Antibody Fv variants against an HTH marR-type domain-containing protein

The target is an HTH marR-type domain-containing protein from Alphaproteobacteria, whose residues carry no prefix here: MSTYPDAPGHRNVETSIAAANDIAPKLGRLQRMAEGAIRDAGAHGLTADELAARLDMDRWSIQPRTSELRRKGLIRDSGQRRPNSTGKLAIVWIAA

The starting Fv, numbered sequentially along its heavy (H:) and light (L:) chains, is: VH: QVQLVQSGAEVKKPGASVKVSCKASGYTDSGPRMNWMRQAPGQGLEWMGWINLVLDITTYADKFQGRVTFTLDTSISTAYMELSRLRSDDTAVYYCARKVYESPRVLSFKWGQGTLVTVSS VL: DVVMTQSPLSLPVTLGQPASISCRSSQSLSDNGINSNLHWYLQKPGQSPQLLIYLASNRAWGVPDRFSGSGSGTDFTLKISRVEAEDVGVYYCMQDLQGRWTFGQGTKLEIK

The predicted pose of the binder on its target:
């Protein structure tokens, strides 16, 4: 559990992946939630940050759903970009 | 429609624990965080934290860390808040609440009716 | 956590007159430059809080149009154009940026 740096508030990717394994039985539900929100946003679409805010969940719980849904052909890159919470441009997802 | 129905009022002695339930009906996949608040008599609203009803993970406000525990029973759609080592200043009405998007641009907050917990010797 | 500061804390108003309540946050409540994560509640005596305004300026369902919200960033205002007897209670602003809720101290509105 505390096998990585002790810095306050710091977690590495491996710890986040281990926590994410506990959500595997819930992935179908998470995907349906994410797809529904993106579809409801219509042509305006949602970035991953906007999607997470819309669903009232942390970005790390939601962002992998966008890759999964894209692979399933259920959402697509709109070609538009909007700033995320850090100011960097992010993909705006729309329903396929 | 999301409706939140809380358990009834409780009277406790200092040092005991209390467990308040919040049953959700009409659950939607939007707004999975069940928030808990309290309000002491004549005082303002104080956020205690939340439990995510889908992921079963929690966040606690710093003031309550170590004394409060949120749990979930998905089979009966019920969230629980347990507060331990009760003090007289824990006397308050305890609320559960959820933030829900009714549609893409329409936001709603659904609150339980409140549960009075009285801590007295 | 984000600190929310309301003023005034006590607001006696004559029936039919306007009222204004201010809420200031310790940091910007903007999310991606579009939404202000600021909400207004009314708690009538003996009741649970009821949502009046969400996302700074949107009236909740069933809220009369004499209530309006405005502001962005760190400064927000709730206005009542003509106070009615049913408006008595305590008004709270609340922020939920990053999923952690904090409330202002409350403004007790009374008819004088």
């Amino acid at each position: 559990m505390s096998t990585y740096p002790d810095a306050p508030g710091h977690r590495n990717v491996e710890t986040s992946i281990a926590a994410a394994n506990d959500i595997a039985p819930k992935l179908g539900r998470l995907q349906r939630m994410a797809e529904g929100a993106i579809r409801d946003a219509g042509a305006h679409g949602l970035t991953a940050d906007e999607l997470a805010a819309r669903l009232d969940m942390d970005r790390w719980s939601i962002q992998p759903r966008t890759s999964e849904l894209r692979r399933k052909g259920l959402i697509r890159d709109s070609g538009q970009r909007r700033p995320n919470s850090t100011g960097k441009l992010a993909i705006v997802w729309i329903a396929a | 429609q999301v409706q939140l129905v809380q358990s009834g009022a409780e009277v406790k002695k200092p040092g005991a624990s209390v467990k308040v339930s919040c049953k959700a009906s009409g659950y939607t996949d939007s707004g999975p965080r069940m928030n808990w608040m309290r309000q002491a008599p004549g005082q303002g609203l104080e956020w205690m934290g939340w439990i995510n009803l889908v992921l079963d993970i929690t966040t606690y406000a710093d003031k309550f860390q170590g004394r409060v525990t949120f749990t979930l029973d998905t089979s009966i759609s019920t969230a629980y808040m347990e507060l331990s080592r009760l003090r007289s200043d824990d006397t308050a009405v305890y609320y559960c609440a959820r933030k829900v998007y009714e549609s893409p641009r329409v936001l709603s907050f659904k609150w339980g009716q409140g549960t009075l917990v009285t801590v007295s010797s | 956590d984000v600190v929310m500061t309301q003023s005034p804390l006590s607001l006696p108003v004559t029936l039919g007159q306007p009222a204004s309540i201010s809420c200031r946050s310790s940091q910007s409540l903007s999310d991606n430059g579009i939404n202000s994560n600021l909400h207004w509640y009314l708690q009538k005596p003996g009741q649970s809080p009821q949502l009046l305004i969400y996302l700074a300026s949107n009236r909740a369902w069933g809220v009369p149009d004499r209530f309006s919200g405005s502001g962005s960033g760190t400064d927000f205002t709730l206005k009542i154009s003509r106070v009615e007897a049913e408006d008595v209670g305590v008004y709270y602003c609340m922020q939920d940026l990053q999923g952690r809720w904090t409330f202002g101290q409350g403004t007790k509105l009374e008819i004088k």

All structures and effects on binding are computed predictions, not measurements.

The first mutant combines H:p.Pro104Val and L:p.Asn32Ser. In the starting design, the initial template, H:Pro104 rests against Asp40 and L:Asn32 hydrogen-bonds to the Ser85 backbone. The mutant's interface is predicted to bind about equally well, so the template stays. The H:Val104 backbone bonds to Arg54, while L:Ser32 bonds to the Pro83 backbone and touches Asn84, apparently an even trade.

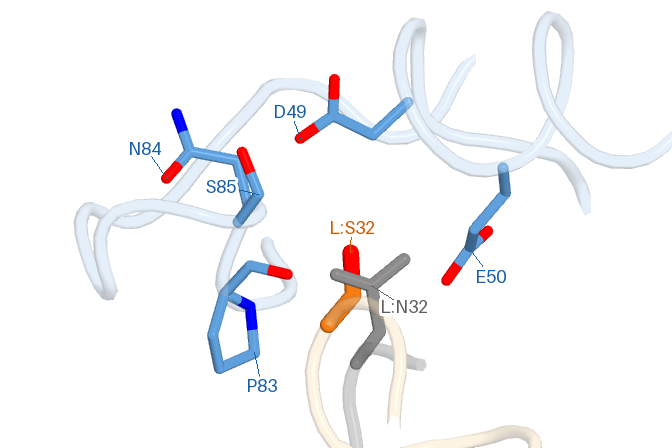
L:p.Asn32Ser is shown near Pro83, Asn84 and Ser85, with the old side chain gray, the new one orange and target residues blue. Throughout, dashed lines are the polar contacts of just the one model drawn; the text follows the consensus of the predictions, so the two can differ.

H:p.Asp56Gln and H:p.Lys99Gly replace an aspartate that grazes Lys26 and a lysine lying against the target's Asp56. This binder is expected to engage the target far less tightly than the template. Its placement is uncertain. Losing a positive charge beside an acid is a plausible cause, though neither change is isolated.

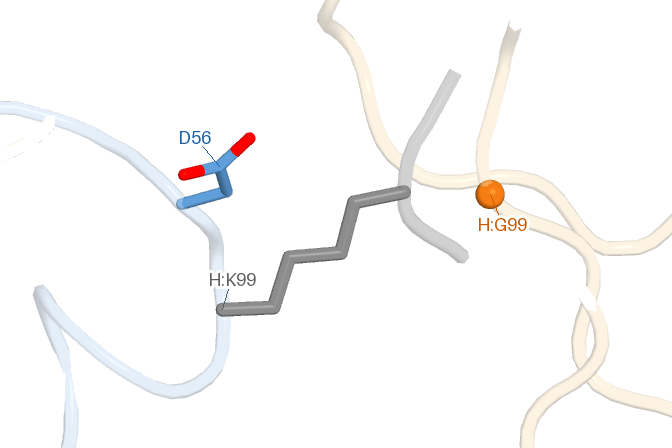
H:p.Lys99Gly is overlaid on the template's pose beside target Asp56.

H:p.Lys99Val alters the same lysine, while L:p.Ile34Val shortens a side chain that brushes Glu50. The prediction is a large regression from the template, with no reliable pose. Neither glycine nor valine has lysine's reach or charge, which suggests that H:Lys99 matters.

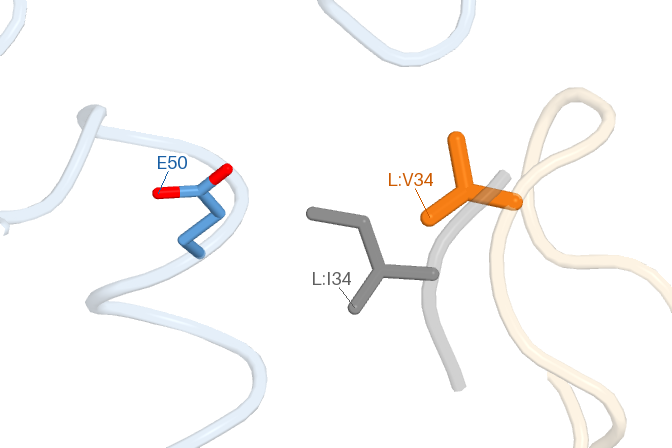
L:p.Ile34Val is overlaid on the template's pose beside Glu50.

H:p.Val54Gln and H:p.Pro104Trp replace a valine touching Arg29 and Met33 and the proline at Asp40. This variant is modelled as a much weaker binder than the template, and its contacts cannot be trusted. Polar glutamine may suit the valine's site poorly, or tryptophan may be too bulky.

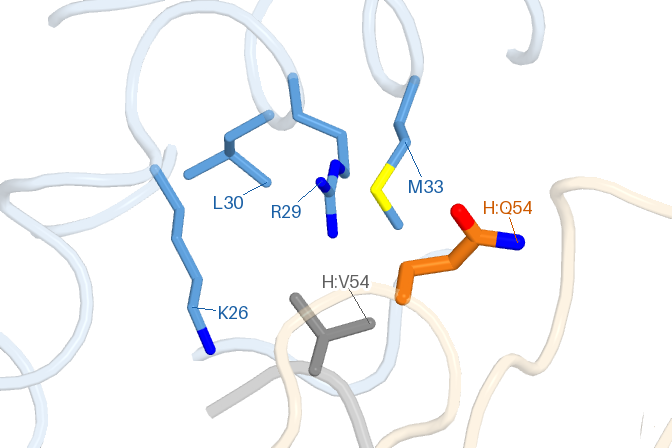
H:p.Val54Gln appears with Lys26, Arg29, Leu30 and Met33.

H:p.Asp56Glu lengthens the acid near Lys26, and H:p.Ser103Gly removes a side chain with no persistent target contact. With both applied, predicted binding goes up, and this mutant becomes the template. H:Glu56 has no steady partner and H:Gly103 only skims Arg54, so the contacts do not explain the gain.

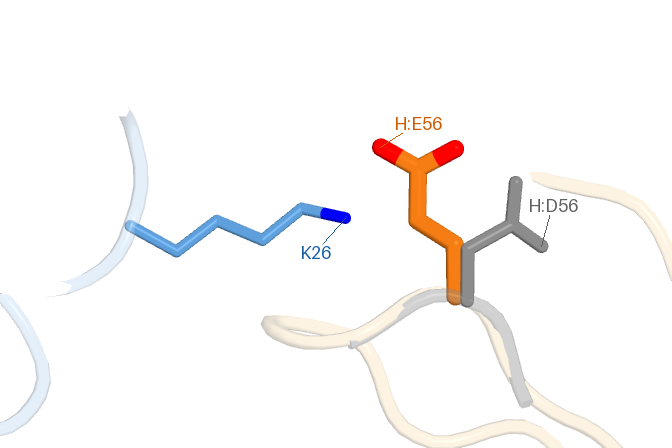
H:p.Asp56Glu is shown near Lys26.

H:p.Asp29Phe and H:p.Tyr101Trp replace an aspartate that pairs with Arg29 and touches Met33, and a tyrosine lying against Arg54. Together they seem to diminish predicted affinity, and the pair is set aside. Without a dependable pose, the loss cannot be assigned to either ring.

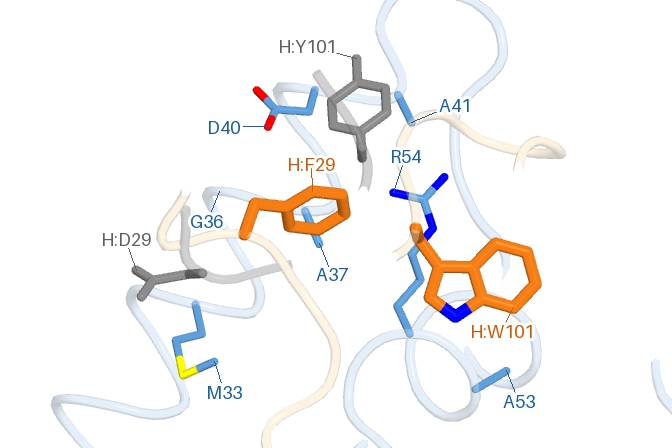
H:p.Asp29Phe and H:p.Tyr101Trp appear with Met33, Gly36, Ala37, Asp40 and Arg54.

H:p.Gly31Met comes with H:p.Arg33Trp. The glycine bonds backbone to backbone with target Leu55. The arginine forms salt bridges with target Asp56 and Asp58, bonds to the Asp56 backbone and touches Met57. The interface is computed to bind far worse, and its geometry is unresolved. Lost charge pairing and crowding at the glycine are both credible causes.

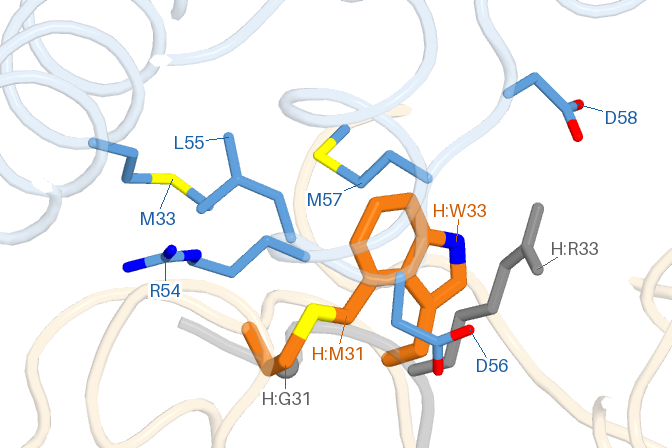
H:p.Gly31Met and H:p.Arg33Trp are overlaid on the template's pose near target Leu55, Asp56 and Asp58.

H:p.Arg33Lys and H:p.Tyr101Trp alter that same arginine and the tyrosine beside Arg54. The binder bearing them is predicted to hold the target far less tightly than the template, in no definite orientation. Lysine keeps the charge but may miss arginine's spread of hydrogen bonds, although the tryptophan could also be responsible.

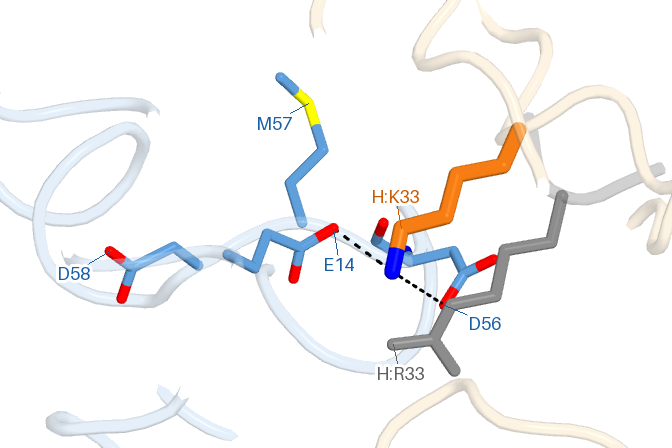
H:p.Arg33Lys is shown with target Glu14, Asp56, Met57 and Asp58.

L:p.Asn32Thr and L:p.Ile34Thr replace an asparagine that now bonds to the Asn84 backbone and touches Ser85, and an isoleucine grazing Glu50 and Pro83. The computed result is essentially no change from the template, which is retained. L:Thr32 only brushes Pr o83 and Asn84, and L:Thr34 makes no lasting contact, suggesting that this loop contributes little.

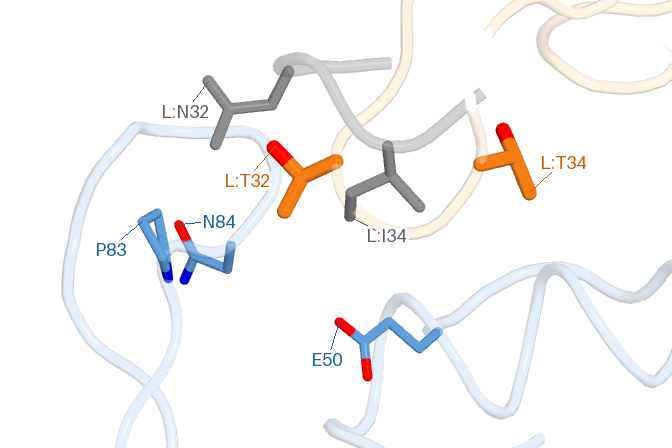
L:p.Asn32Thr and L:p.Ile34Thr appear near Glu50, Pro83 and Asn84, with the template overlaid on the mutant's pose.

H:p.Pro32Phe replaces a proline resting against Met33 and Met57. This variant is a stronger predicted binder and becomes the template. The pose shifts, and phenylalanine keeps both methionines while adding contact and a backbone hydrogen bond with target Leu55. The larger ring probably fills this hydrophobic patch better. Elsewhere, H:Ser30 meets Arg54, and H:Asp29 leaves Met33 and pairs with Arg54, close to the like charge of Asp40. H:Leu55 parts from Met57, and H:Lys99 from target Asp56.

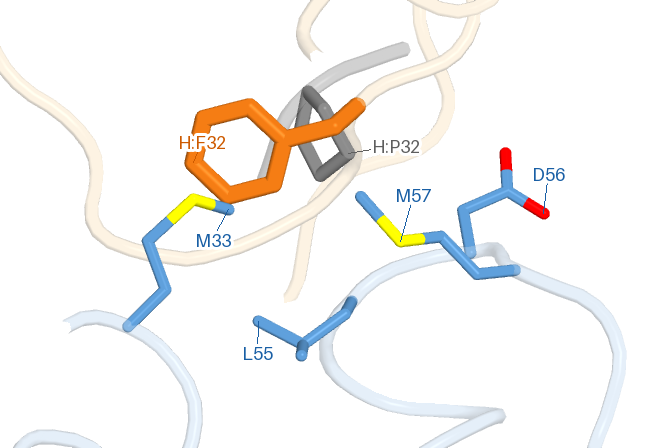
H:p.Pro32Phe is shown with target Met33, Leu55, Asp56 and Met57.

H:p.Gly31Ser adds a side chain to a residue whose backbone now bonds to that of Arg54. With this change alone, predicted binding falls sharply, and no clear pose emerges. The close approach of the backbones, or the loop's shape, probably requires glycine, which also fits the earlier methionine mutant.

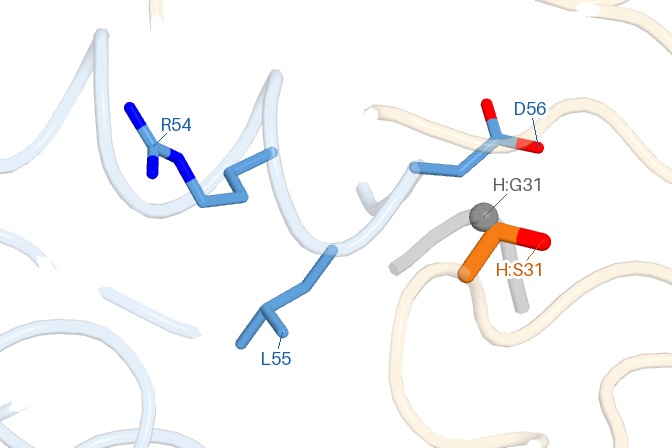
H:p.Gly31Ser appears beside target Arg54, Leu55 and Asp56.

H:p.Arg33Tyr and H:p.Glu56Val replace the arginine bridging target Asp56 and Asp58 and a glutamate now lying against Lys26. They appear to reduce modelled affinity greatly, leaving the contacts uncertain. Tryptophan, lysine and tyrosine at H:33 all accompany large losses, pointing to a need for arginine, though each comes with a second change.

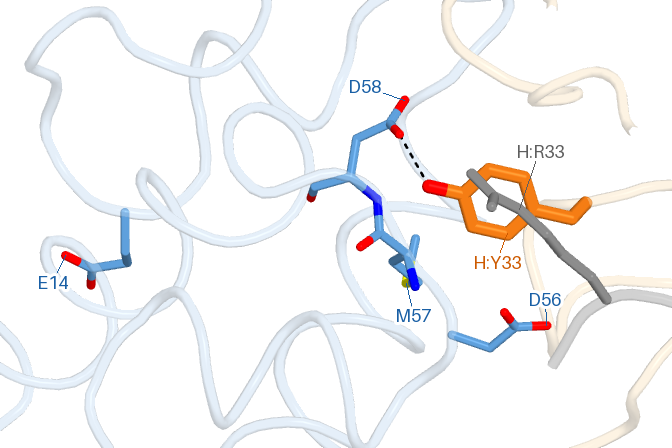
H:p.Arg33Tyr is shown with target Glu14, Asp56, Met57 and Asp58.

H:p.Ser30Tyr enlarges a serine that touches Arg54. The interface is predicted to bind much as before, and the template stays. Tyrosine lies against target Ala37, Arg54 and Leu55 and hydrogen-bonds to Asp40 and the Gly36 and Ala37 backbones. The pose shifts, restoring the H:Leu55 and H:Lys99 contacts and separating H:Asp29 from Asp40, but Arg54 loses its bonds to H:Asp29 and H:Gly31. Gains and losses seem to cancel.

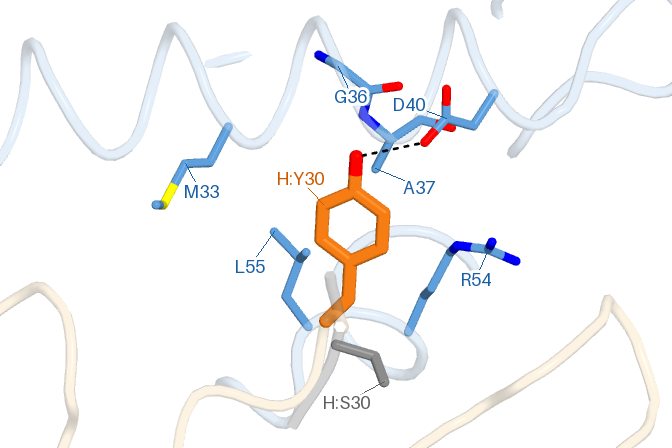
H:p.Ser30Tyr appears with Gly36, Ala37, Asp40 and Arg54.

H:p.Pro104Val and L:p.Gly33Asn replace a proline now grazing Arg54 and a glycine with no stable target contact. The prediction is an improvement on the template, and both are carried forward. The H:Gly103 and H:Val104 backbones bond to Arg54, while L:Asn33 finds no steady partner. Removing proline may free the loop to make these bonds. However, the first mutant also carries this valine without a predicted gain, so the surrounding sequence or the companion change may matter.

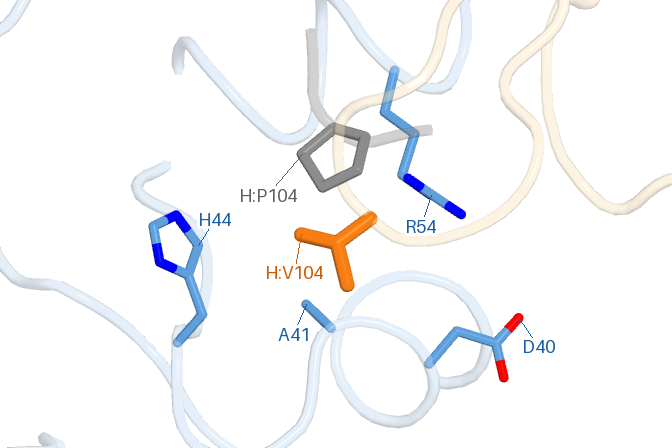
H:p.Pro104Val is shown with Asp40, Ala41, His44 and Arg54.

H:p.Asn52Glu and H:p.Tyr101Val alter an asparagine that skims Met57 and the tyrosine against Arg54. This variant is a weaker predicted binder than the template and is not kept. In a shifted pose, H:Glu52 touches Met57, H:Ile57 reaches Trp60 and H:Val101 still meets Arg54. The backbone bonds from H:Gly103 and H:Val104 to Arg54 disappear, which may explain the decline, whichever change causes it.

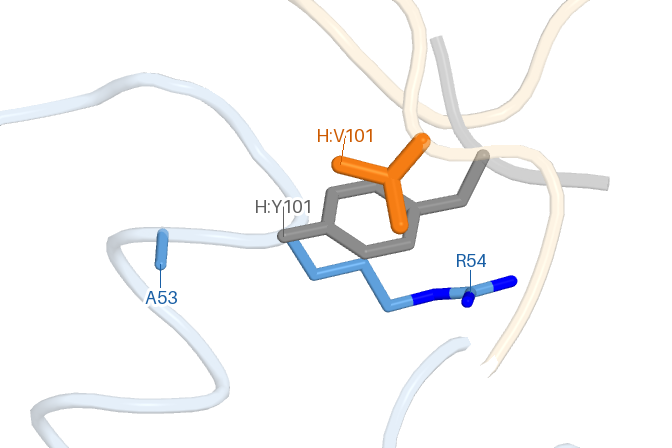
H:p.Tyr101Val appears beside Ala53 and Arg54.

H:p.Asp29Phe alone replaces the aspartate sitting close to Asp40. It seems to enhance predicted affinity and is retained. The ring lies against Met33, Gly36 and Ala37, probably exchanging charge repulsion for nonpolar contact with the helix. H:Ser30 now bonds to the Arg54 backbone and H:Glu56 meets Lys26, while H:Val54 leaves Met33. The earlier loss with this phenylalanine may therefore reflect H:p.Tyr101Trp or the different template.

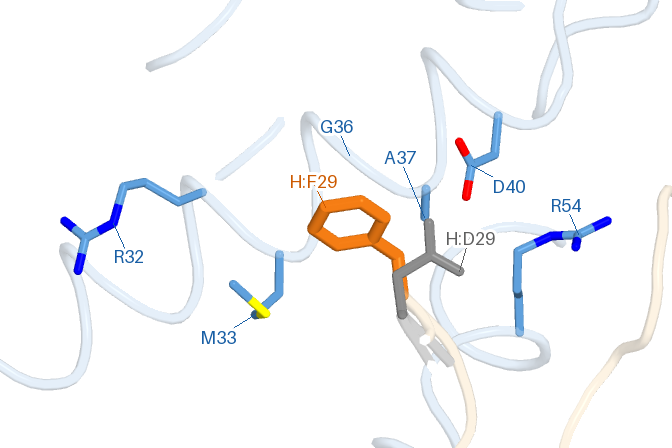
H:p.Asp29Phe is shown with Met33, Gly36, Ala37 and Asp40.

The best design overall carries H:p.Asp29Phe, H:p.Pro32Phe, H:p.Asp56Glu, H:p.Ser103Gly, H:p.Pro104Val and L:p.Gly33Asn. It has a confidently modelled interface and is predicted to bind far better than the start. Its sequence is: VH: QVQLVQSGAEVKKPGASVKVSCKASGYTFSGFRMNWMRQAPGQGLEWMGWINLVLEITTYADKFQGRVTFTLDTSISTAYMELSRLRSDDTAVYYCARKVYEGVRVLSFKWGQGTLVTVSS VL: DVVMTQSPLSLPVTLGQPASISCRSSQSLSDNNINSNLHWYLQKPGQSPQLLIYLASNRAWGVPDRFSGSGSGTDFTLKISRVEAEDVGVYYCMQDLQGRWTFGQGTKLEIK

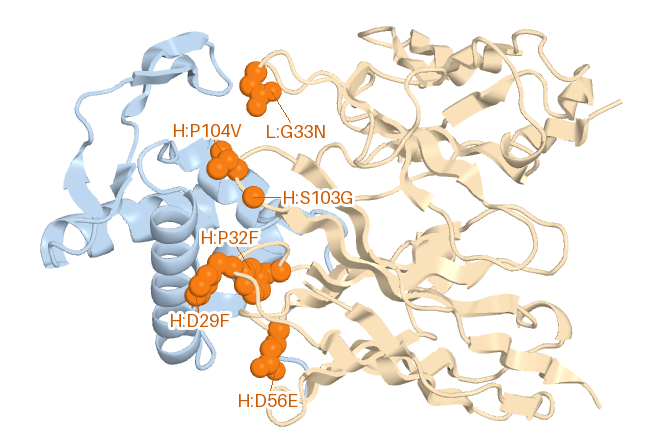
The final complex shows the target in pale blue and the binder in pale orange, with side chains that differ from the start as orange spheres.

The predictions favor an interface centered on the first heavy-chain binding loop. Single changes support phenylalanine at H:29 against the Met33–Ala37 helix face, phenylalanine at H:32 among target Met33, Leu55 and Met57, and glycine at H:31 where the backbones meet. Paired changes suggest keeping arginine at H:33 for the target's acidic Glu14, Asp56 and Asp58, lysine at H:99, and a compact nonpolar residue at H:54. Around Arg54, they favor H:Tyr101 and the backbone hydrogen bonds of H:Gly103 and H:Val104. The light-chain positions tested appear tolerant.

The predictions argue against adding a side chain at H:31, placing an acid near Asp40 and, less directly, replacing H:Arg33, H:Lys99 or H:Tyr101. Extra contacts, as with tyrosine at H:30, seem to bring little when they displace existing bonds to Arg54.